# Side-chain changes in a nanobody against a putative nucleotide hydrolase

The target was a putative 2'-deoxynucleoside 5'-phosphate N-hydrolase 1 from the Patescibacteria group.

Target sequence: MNKDIKIYFAGSIRGAEADRKNYLRIIKELKKRYIVLTEHVGNEKMLHKEKKLTDKEIESRDMRWLKEADFVVAEITSPSHGVGIELNESKHQKKPILCIHKNNDKKISAMISGCDDFFVASYTNIDDAISHVESFVKKNQ

The site spanned helices, loops and part of a strand, mixing charged side chains with hydrophobic ones. The binder was a nanobody, numbered sequentially along its chain rather than by an antibody scheme.

Starting binder sequence: QVQLVETGGGLVQPGGSLRLSCTASGFTLSDYIVTWYRQAPGKQRELVAVIYPDGDDTNYTDSVRGRFTISRDNTKNMVYLQMNSLKPEDTAVYYCNVPGKESWGQGTQVTVSS

Here is the predicted structure of the unmutated complex.
């Protein structure tokens, strides 16, 4: 359908296993509709391959992917320095940015929820998350 | 320096087949997303197919699904587009691209005509 739309998906790679499993499910569904530049997020096998790259190589790759992305989708349930840096860079690049999180009792950082550049949505299941992304893409094309 | 080279284009009749090849110098294709695009005269470049570094994950634009197959051969550092059941609407210059490398080759012409 919208196969030429490129998504940069950001998530906490070192976060809890449950979070990583959600990332994999979300990415699998997004790949049906979009190009997901960051398909490795949550994938343990690909994280192993990443250990062969220097920190500079990883940063350069991710920044070039971000530059090429049409949309940024950040999963922010678990705090992550890397996701925070990616969000701030996405804001400076003026990308459309959707932040999604599990619907739970935890508050989202005021630095995210208070920033006009970040659209924030909660989800209870993967279909909710995908619906939020599809609505956001449609609204911001 | 990154270079992508497309080959395998040509003239075929409707219903025919062609296999396009994409090779790279300066980096290993197997570690990257590889896309095929096409551009018909007077039209914008459009996505045709994508293959992810995990070789089991592929996707296609709806107009070619079931007719085209993207694949890779890591031993030759090549990515292929097998095009079957070709239609006149498939006439275009075909390009491979690697997202994040900002590298485009010259493309290869595919012409489907009686």
């Amino acid at each position: 359908m919208n196969k030429d739309i490129k998504i940069y998906f950001a998530g906490s790679i070192r976060g809890a296993e449950a979070d990583r499993k959600n990332y994999l499910r979300i990415i699998k569904e997004l790949k049906k509709r979009y190009i997901v530049l960051t398909e490795h997020v949550g994938n343990e096998k690909m994280l192993h391959k990443e250990k062969k790259l220097t920190d500079k190589e990883i940063e350069s790759r991710d920044m070039r992917w971000l530059k090429e992305a049409d949309f940024v989708v950040a999963e922010i349930t678990s705090p992550s320095h890397g996701v925070g840096i990616e969000l701030n860079e996405s804001k400076h690049q003026k990308k459309p940015i959707l932040c999604i999180h599990k619907n739970n009792d935890k508050k989202i950082s005021a630095m995210i929820s208070g920033c006009d550049d970040f659209f924030v949505a909660s989800y209870t299941n993967i279909d909710d998350a995908i619906s939020h992304v599809e609505s956001f893409v449609k609204k911001n094309q | 320096q990154v270079q992508l080279v497309e080959t395998g284009g040509g003239l075929v009749q409707p219903g025919g087949s062609l296999r396009l090849s994409c090779t790279a110098s300066g980096f290993t294709l197997s570690d990257y997303i590889v896309t095929w695009y096409r551009q018909a005269p007077g039209k914008q470049r459009e996505l045709v197919a994508v293959i992810y570094p995990d070789g089991d994950d592929t996707n296609y634009t709806d107009s070619v699904r079931g007719r085209f197959t993207i694949s890779r051969d890591n031993t030759k550092n090549m990515v292929y587009l097998q095009m079957n059941s070709l239609k006149p609407e498939d006439t275009a210059v075909y390009y491979c691209n690697v997202p994040g490398k900002e590298s485009w080759g010259q493309g290869t012409q595919v012409t489907v005509s009686s």

Every structure and outcome described here was computed, not measured. Each mutant was made from the running best, initially the starting binder, and compared with it.

## Threonine 35 to serine, aspartate 57 to arginine

The predicted consequence of introducing Ser35 and Arg57 was greatly weakened binding, and no reliable pose emerged. Binder Thr35 had only grazed target Ile35, whereas binder Asp57 had formed a salt bridge with target Lys31. Arginine may have turned that attraction into repulsion, although the serine could also have contributed.

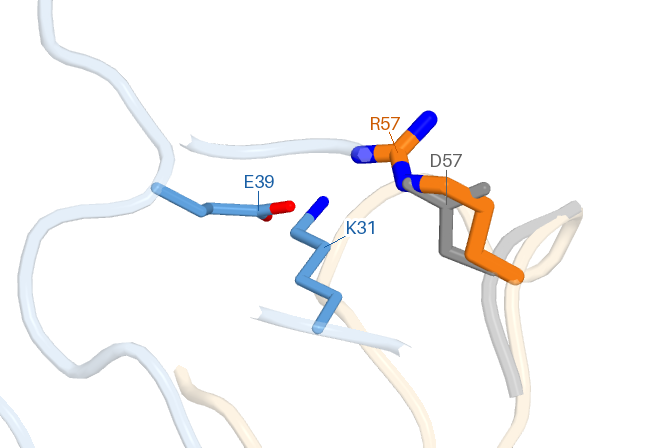
Aspartate 57 to arginine near target Lys31 and Glu39, overlaid on the earlier pose, with the old side chain gray, the new orange and target residues blue. Each close-up shows one of several predicted models, with close polar atoms joined by dashes; the text counts only contacts that most of the models share.

## Glycine 55 to aspartate, glutamate 102 to arginine

When Asp55 and Arg102 were introduced, predicted binding improved, and this mutant became the running best. In CDR2, Asp55 formed a salt bridge with target Lys45, where glycine had made no steady contact. In CDR3, Arg102 gave up glutamate's salt bridges to target Arg64 and Lys67 and lay near the like-charged Lys67. The new bridge, with added contacts to target Met46 and Asn2, may have outweighed that apparent cost.

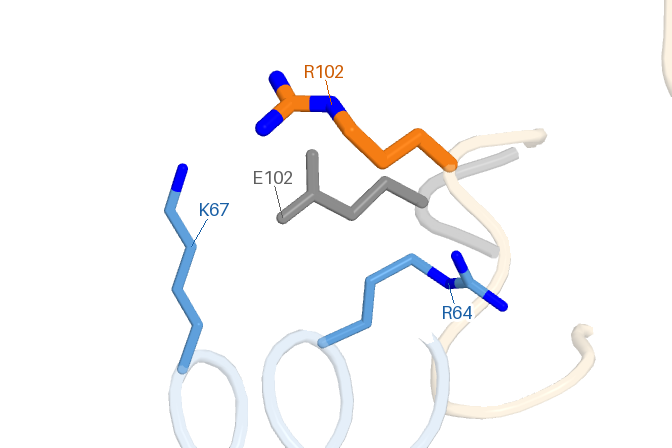
Glutamate 102 to arginine, with target Arg64 and Lys67.

## Tyrosine 52 to leucine, asparagine 59 to glycine

The Leu52/Gly59 mutant was assessed next, and its predicted binding was far weaker than that of the running best, with no dependable pose. Binder Tyr52 had packed against target Lys31 and Glu39 and hydrogen-bonded to the Val36 backbone. Binder Asn59 had rested on target Met1 and hydrogen-bonded to the backbone of Lys31 and Lys32. Neither replacement offered a side chain capable of such bonds.

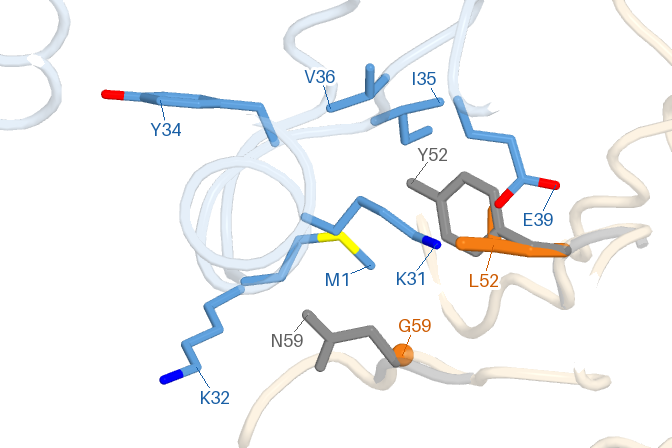
Tyrosine 52 to leucine and asparagine 59 to glycine, overlaid on the earlier pose, with target Lys31, Lys32, Val36 and Glu39.

## Isoleucine 33 to threonine, asparagine 59 to alanine

Introducing Thr33 and Ala59 sharply lowered predicted affinity and left the pose uncertain. Binder Ile33, in CDR1, had packed against target Leu37, a hydrophobic contact for which threonine is smaller and more polar. Alanine lacked the amide that had held the target backbone. Either loss could have mattered.

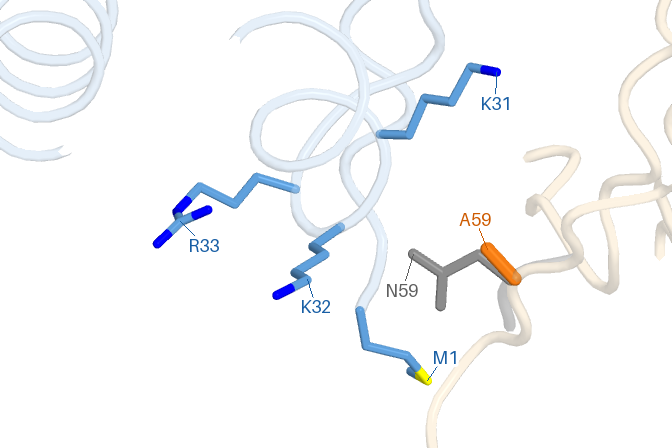
Asparagine 59 to alanine, with target Met1, Lys31 and Lys32.

## Tyrosine 52 to arginine, proline 53 to lysine

Binding was evaluated for Arg52 with Lys53, which hurt it badly in the prediction. Arg52 still packed against target Lys31 and Glu39 and gained a salt bridge to Glu39, but lost tyrosine's bond to the Val36 backbone. Lys53 made a backbone hydrogen bond to target Glu39 but lacked proline's packing on Met46. Binder Ile33 also left target Leu37. The new polar contacts apparently could not replace the original fit.

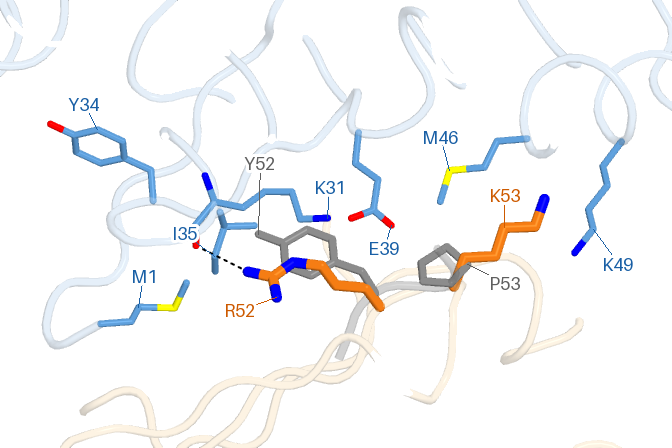
Tyrosine 52 to arginine and proline 53 to lysine, with target Lys31, Glu39 and Met46.

## Proline 99 to leucine, arginine 102 to lysine

The Leu99/Lys102 mutant was predicted to bind much less tightly than the running best. Leu99 kept proline's packing on target Leu37 and reached Lys6, but lost a backbone hydrogen bond to Trp65. Lys102 formed a salt bridge with target Glu68. Elsewhere, binder Ile33, Tyr37 and Leu47 lost contacts with target Leu37, Lys6 and Met1, respectively, suggesting a wider disturbance.

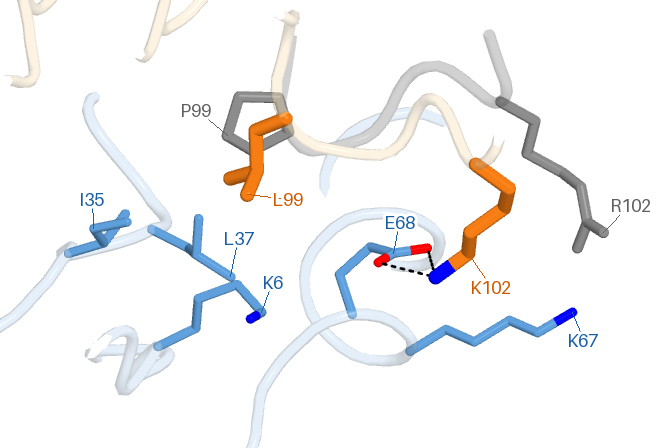
Proline 99 to leucine and arginine 102 to lysine, with target Lys6, Leu37, Lys67 and Glu68.

## Isoleucine 33 to tyrosine, proline 99 to phenylalanine

The computed consequence of Tyr33 and Phe99 was severely weakened binding, without a convincing pose. Both original residues had packed against target Leu37. Two aromatic rings may have overfilled that space, and removing proline may have loosened CDR3.

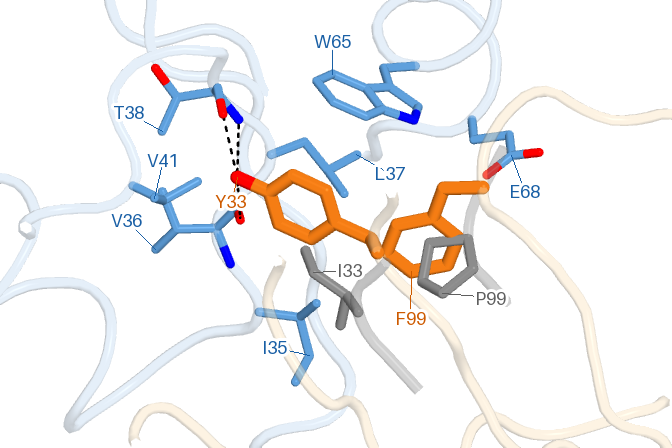
Isoleucine 33 to tyrosine and proline 99 to phenylalanine, with target Ile35, Leu37 and Trp65.

## Proline 53 to glutamine, glycine 100 to threonine

When Gln53 and Thr100 were introduced, predicted binding declined steeply. Gln53 kept the contact with target Met46 and added contacts with Glu39, but neighboring binder Asp54 lost its hydrogen bonds to target Glu39 and Asn43. Thr100 packed on target Trp65, giving up glycine's backbone hydrogen bonds to Arg64 and Glu68. Proline and glycine have unusual backbone preferences, so both loops may have been reshaped.

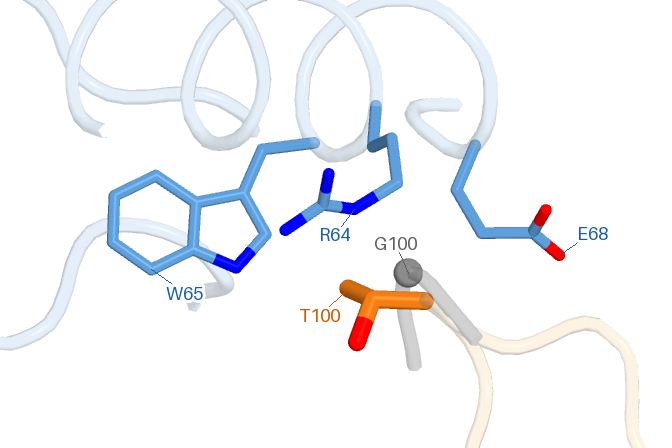
Glycine 100 to threonine, with target Arg64, Trp65 and Glu68.

## Tyrosine 52 to glutamine, asparagine 59 to aspartate

For the Gln52/Asp59 mutant, modelled binding was far weaker than that of the running best, and no pose could be trusted. Glutamine lacked the ring that had lain against target Lys31 and Glu39. Aspartate matched asparagine's size but could not normally donate hydrogen bonds to the target's backbone carbonyls. Polarity alone seemed insufficient.

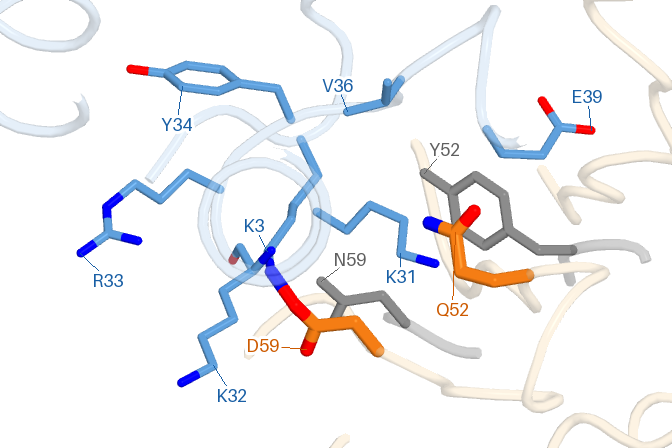
Tyrosine 52 to glutamine and asparagine 59 to aspartate, with target Lys31, Lys32, Val36 and Glu39.

## Tyrosine 52 to tryptophan, proline 53 to asparagine

Introducing Trp52 and Asn53 greatly lowered predicted affinity. Tryptophan preserved tyrosine's contacts and added packing on target Ile35. Asn53 hydrogen-bonded through its backbone to target Glu39 but did not pack on Met46, and binder Tyr37 lost its bond to target Lys6. Losing proline was a plausible cause, though tryptophan was not tested alone.

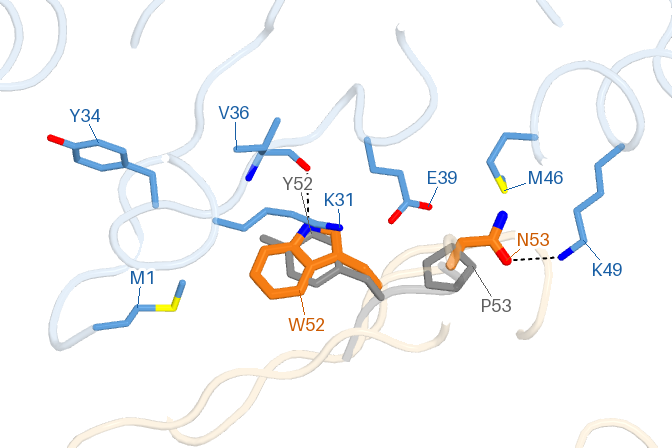
Tyrosine 52 to tryptophan and proline 53 to asparagine, with target Lys31, Val36, Glu39 and Met46.

## Asparagine 97 to glutamine, glycine 100 to arginine

Evaluation of Gln97 with Arg100 predicted that the pair hurt binding severely. Binder Asn97 had only brushed target Glu68, and glutamine made no lasting contact. Arg100 packed on target Arg61 and Trp65 but lost glycine's backbone bonds. Its positive charge lay close to target Arg61 and Arg64, probably adding repulsion.

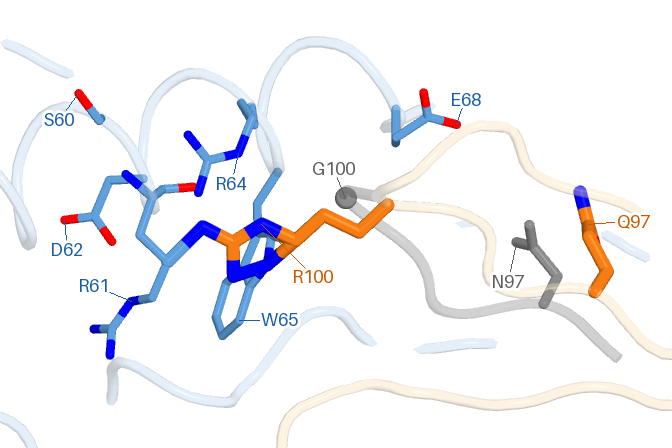
Asparagine 97 to glutamine and glycine 100 to arginine, with target Arg61, Arg64, Trp65 and Glu68.

## Threonine 35 to valine, lysine 101 to histidine

The Val35/His101 mutant was predicted to bind more tightly and became the running best. Valine, with a methyl group in place of threonine's hydroxyl, turned a glancing contact with target Ile35 into hydrophobic packing. Binder Lys101 had placed a positive charge near target Arg64, whereas the largely neutral histidine packed against it. Either change, or both, could have helped.

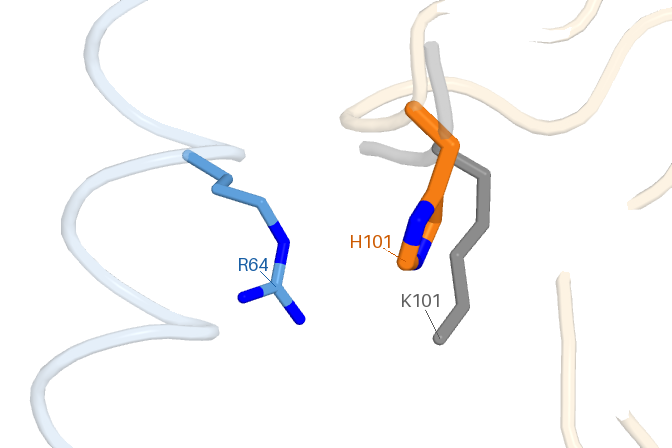
Lysine 101 to histidine, with target Arg64.

## Aspartate 54 to glutamate, aspartate 55 to glycine

The predicted consequence of Glu54 and Gly55 was roughly preserved binding, and the running best was retained. Binder Asp54 had hydrogen-bonded to target Glu39 and Asn43, at the price of lying near Glu39's negative charge. The longer glutamate instead formed salt bridges with target Lys45 and Lys49. This may have compensated for the bridge to Lys45 lost with binder Asp55.

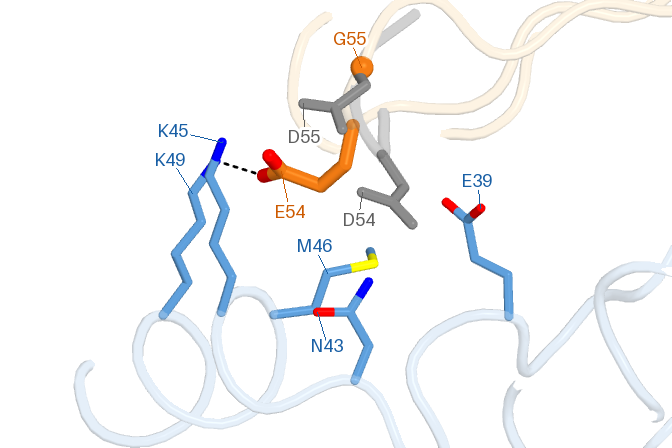
Aspartate 54 to glutamate and aspartate 55 to glycine, with target Glu39, Asn43, Lys45 and Lys49.

## Aspartate 57 to tryptophan, glycine 100 to aspartate

When Trp57 and Asp100 were introduced, predicted binding declined. Trp57 packed on target Lys31 but could not keep the salt bridge. Binder Gly100 touched the target only lightly in the running best, whereas Asp100 formed a salt bridge with target Arg64 and a hydrogen bond with Trp65. The lost bridge, or the backbone cost of replacing glycine, may have outweighed these gains.

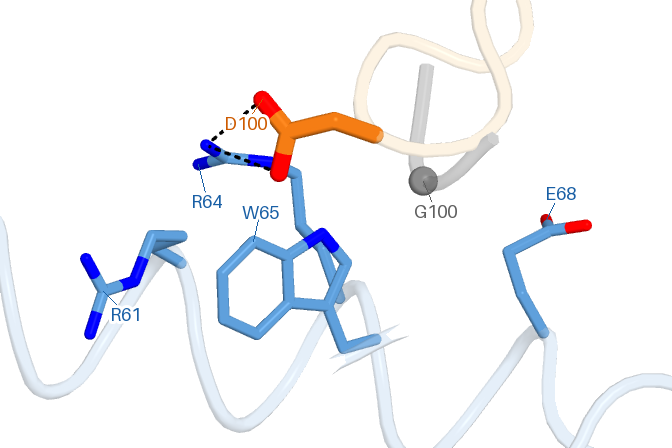
Glycine 100 to aspartate, with target Arg64 and Trp65.

## Valine 34 to threonine, aspartate 54 to serine

The Thr34/Ser54 mutant showed stronger predicted binding and replaced the running best. Neither valine nor threonine at binder position 34 made steady contact with the target. Ser54 gave up aspartate's contacts with target Asn43 and Met46, but kept the backbone bond to Glu39 and added hydrogen bonds to Lys31 and Glu39. Exchanging repulsion for hydrogen bonding was the likelier explanation, although an indirect effect of Thr34 remained possible.

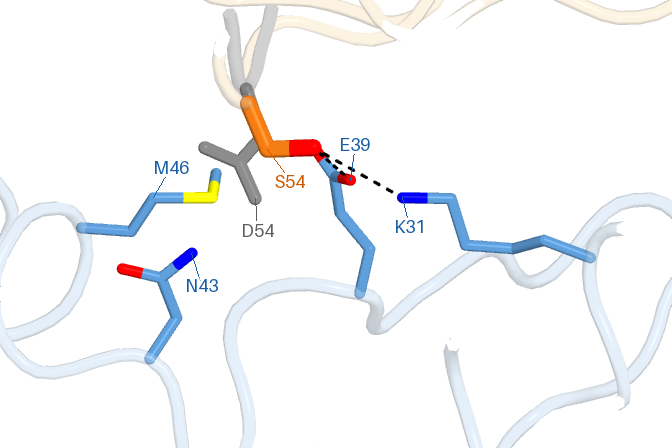
Aspartate 54 to serine, with target Lys31, Glu39, Asn43 and Met46.

## Isoleucine 33 to threonine, glycine 100 to tyrosine

Introducing Thr33 and Tyr100 lowered predicted affinity. Threonine lost isoleucine's packing on target Leu37. Tyr100 packed against target Arg61, Arg64 and Trp65 and kept glycine's backbone bond to Arg64, but not that to Glu68. Binder Pro53 also lost contact with target Met46. The added aromatic surface apparently did not repay these losses.

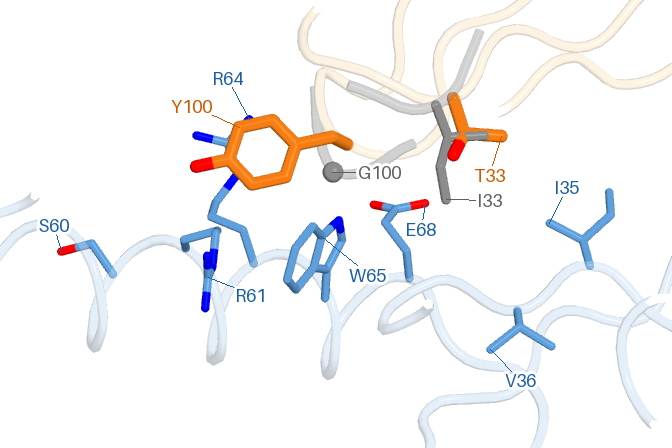
Isoleucine 33 to threonine and glycine 100 to tyrosine, with target Arg61, Arg64, Trp65 and Glu68.

## The accumulated changes

The best design overall carried Thr34, Val35, Ser54, Asp55, His101 and Arg102. It was predicted to bind far better than the starting binder, with a confidently modelled interface.

Final binder sequence: QVQLVETGGGLVQPGGSLRLSCTASGFTLSDYITVWYRQAPGKQRELVAVIYPSDDDTNYTDSVRGRFTISRDNTKNMVYLQMNSLKPEDTAVYYCNVPGHRSWGQGTQVTVSS

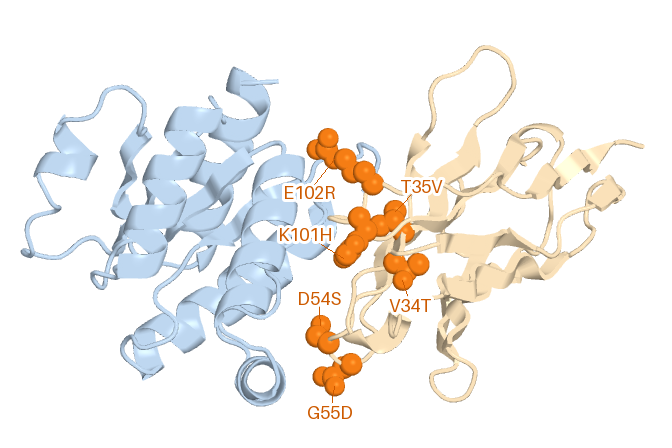
The final complex, with the target pale blue, the binder pale orange and changed side chains as orange spheres.

## What the target wanted from a binder

Because changes came in pairs, preferences at individual positions remained inferences. The predictions favored compact hydrophobic residues at the center: binder Ile33 and Pro99 against target Leu37, and binder Val35 against target Ile35. Framework residues Tyr37, Leu47, Thr61 and Asp62 held the target's N-terminal segment.

In CDR2, they favored Tyr52 for packing and backbone hydrogen bonding, Pro53 against target Met46, and the Asn59 amide against the target backbone. Acidic side chains at binder positions 55 and 57 suited target Lys45 and Lys31, while a small neutral hydroxyl at 54 suited target Glu39. In CDR3, they favored Gly100, whose backbone reached target Arg64 and Glu68. Binder His101 and Arg102 made no steady contacts in the final model, so their value was less clear.

The predictions argued against positive charge at binder positions 57 and 100, and against trading hydrophobic packing or backbone hydrogen bonds for extra bulk. Every mutant that replaced Ile33, Tyr52, Pro53, Asp57, Asn59, Pro99 or Gly100 was predicted to bind more weakly, even when it gained new contacts.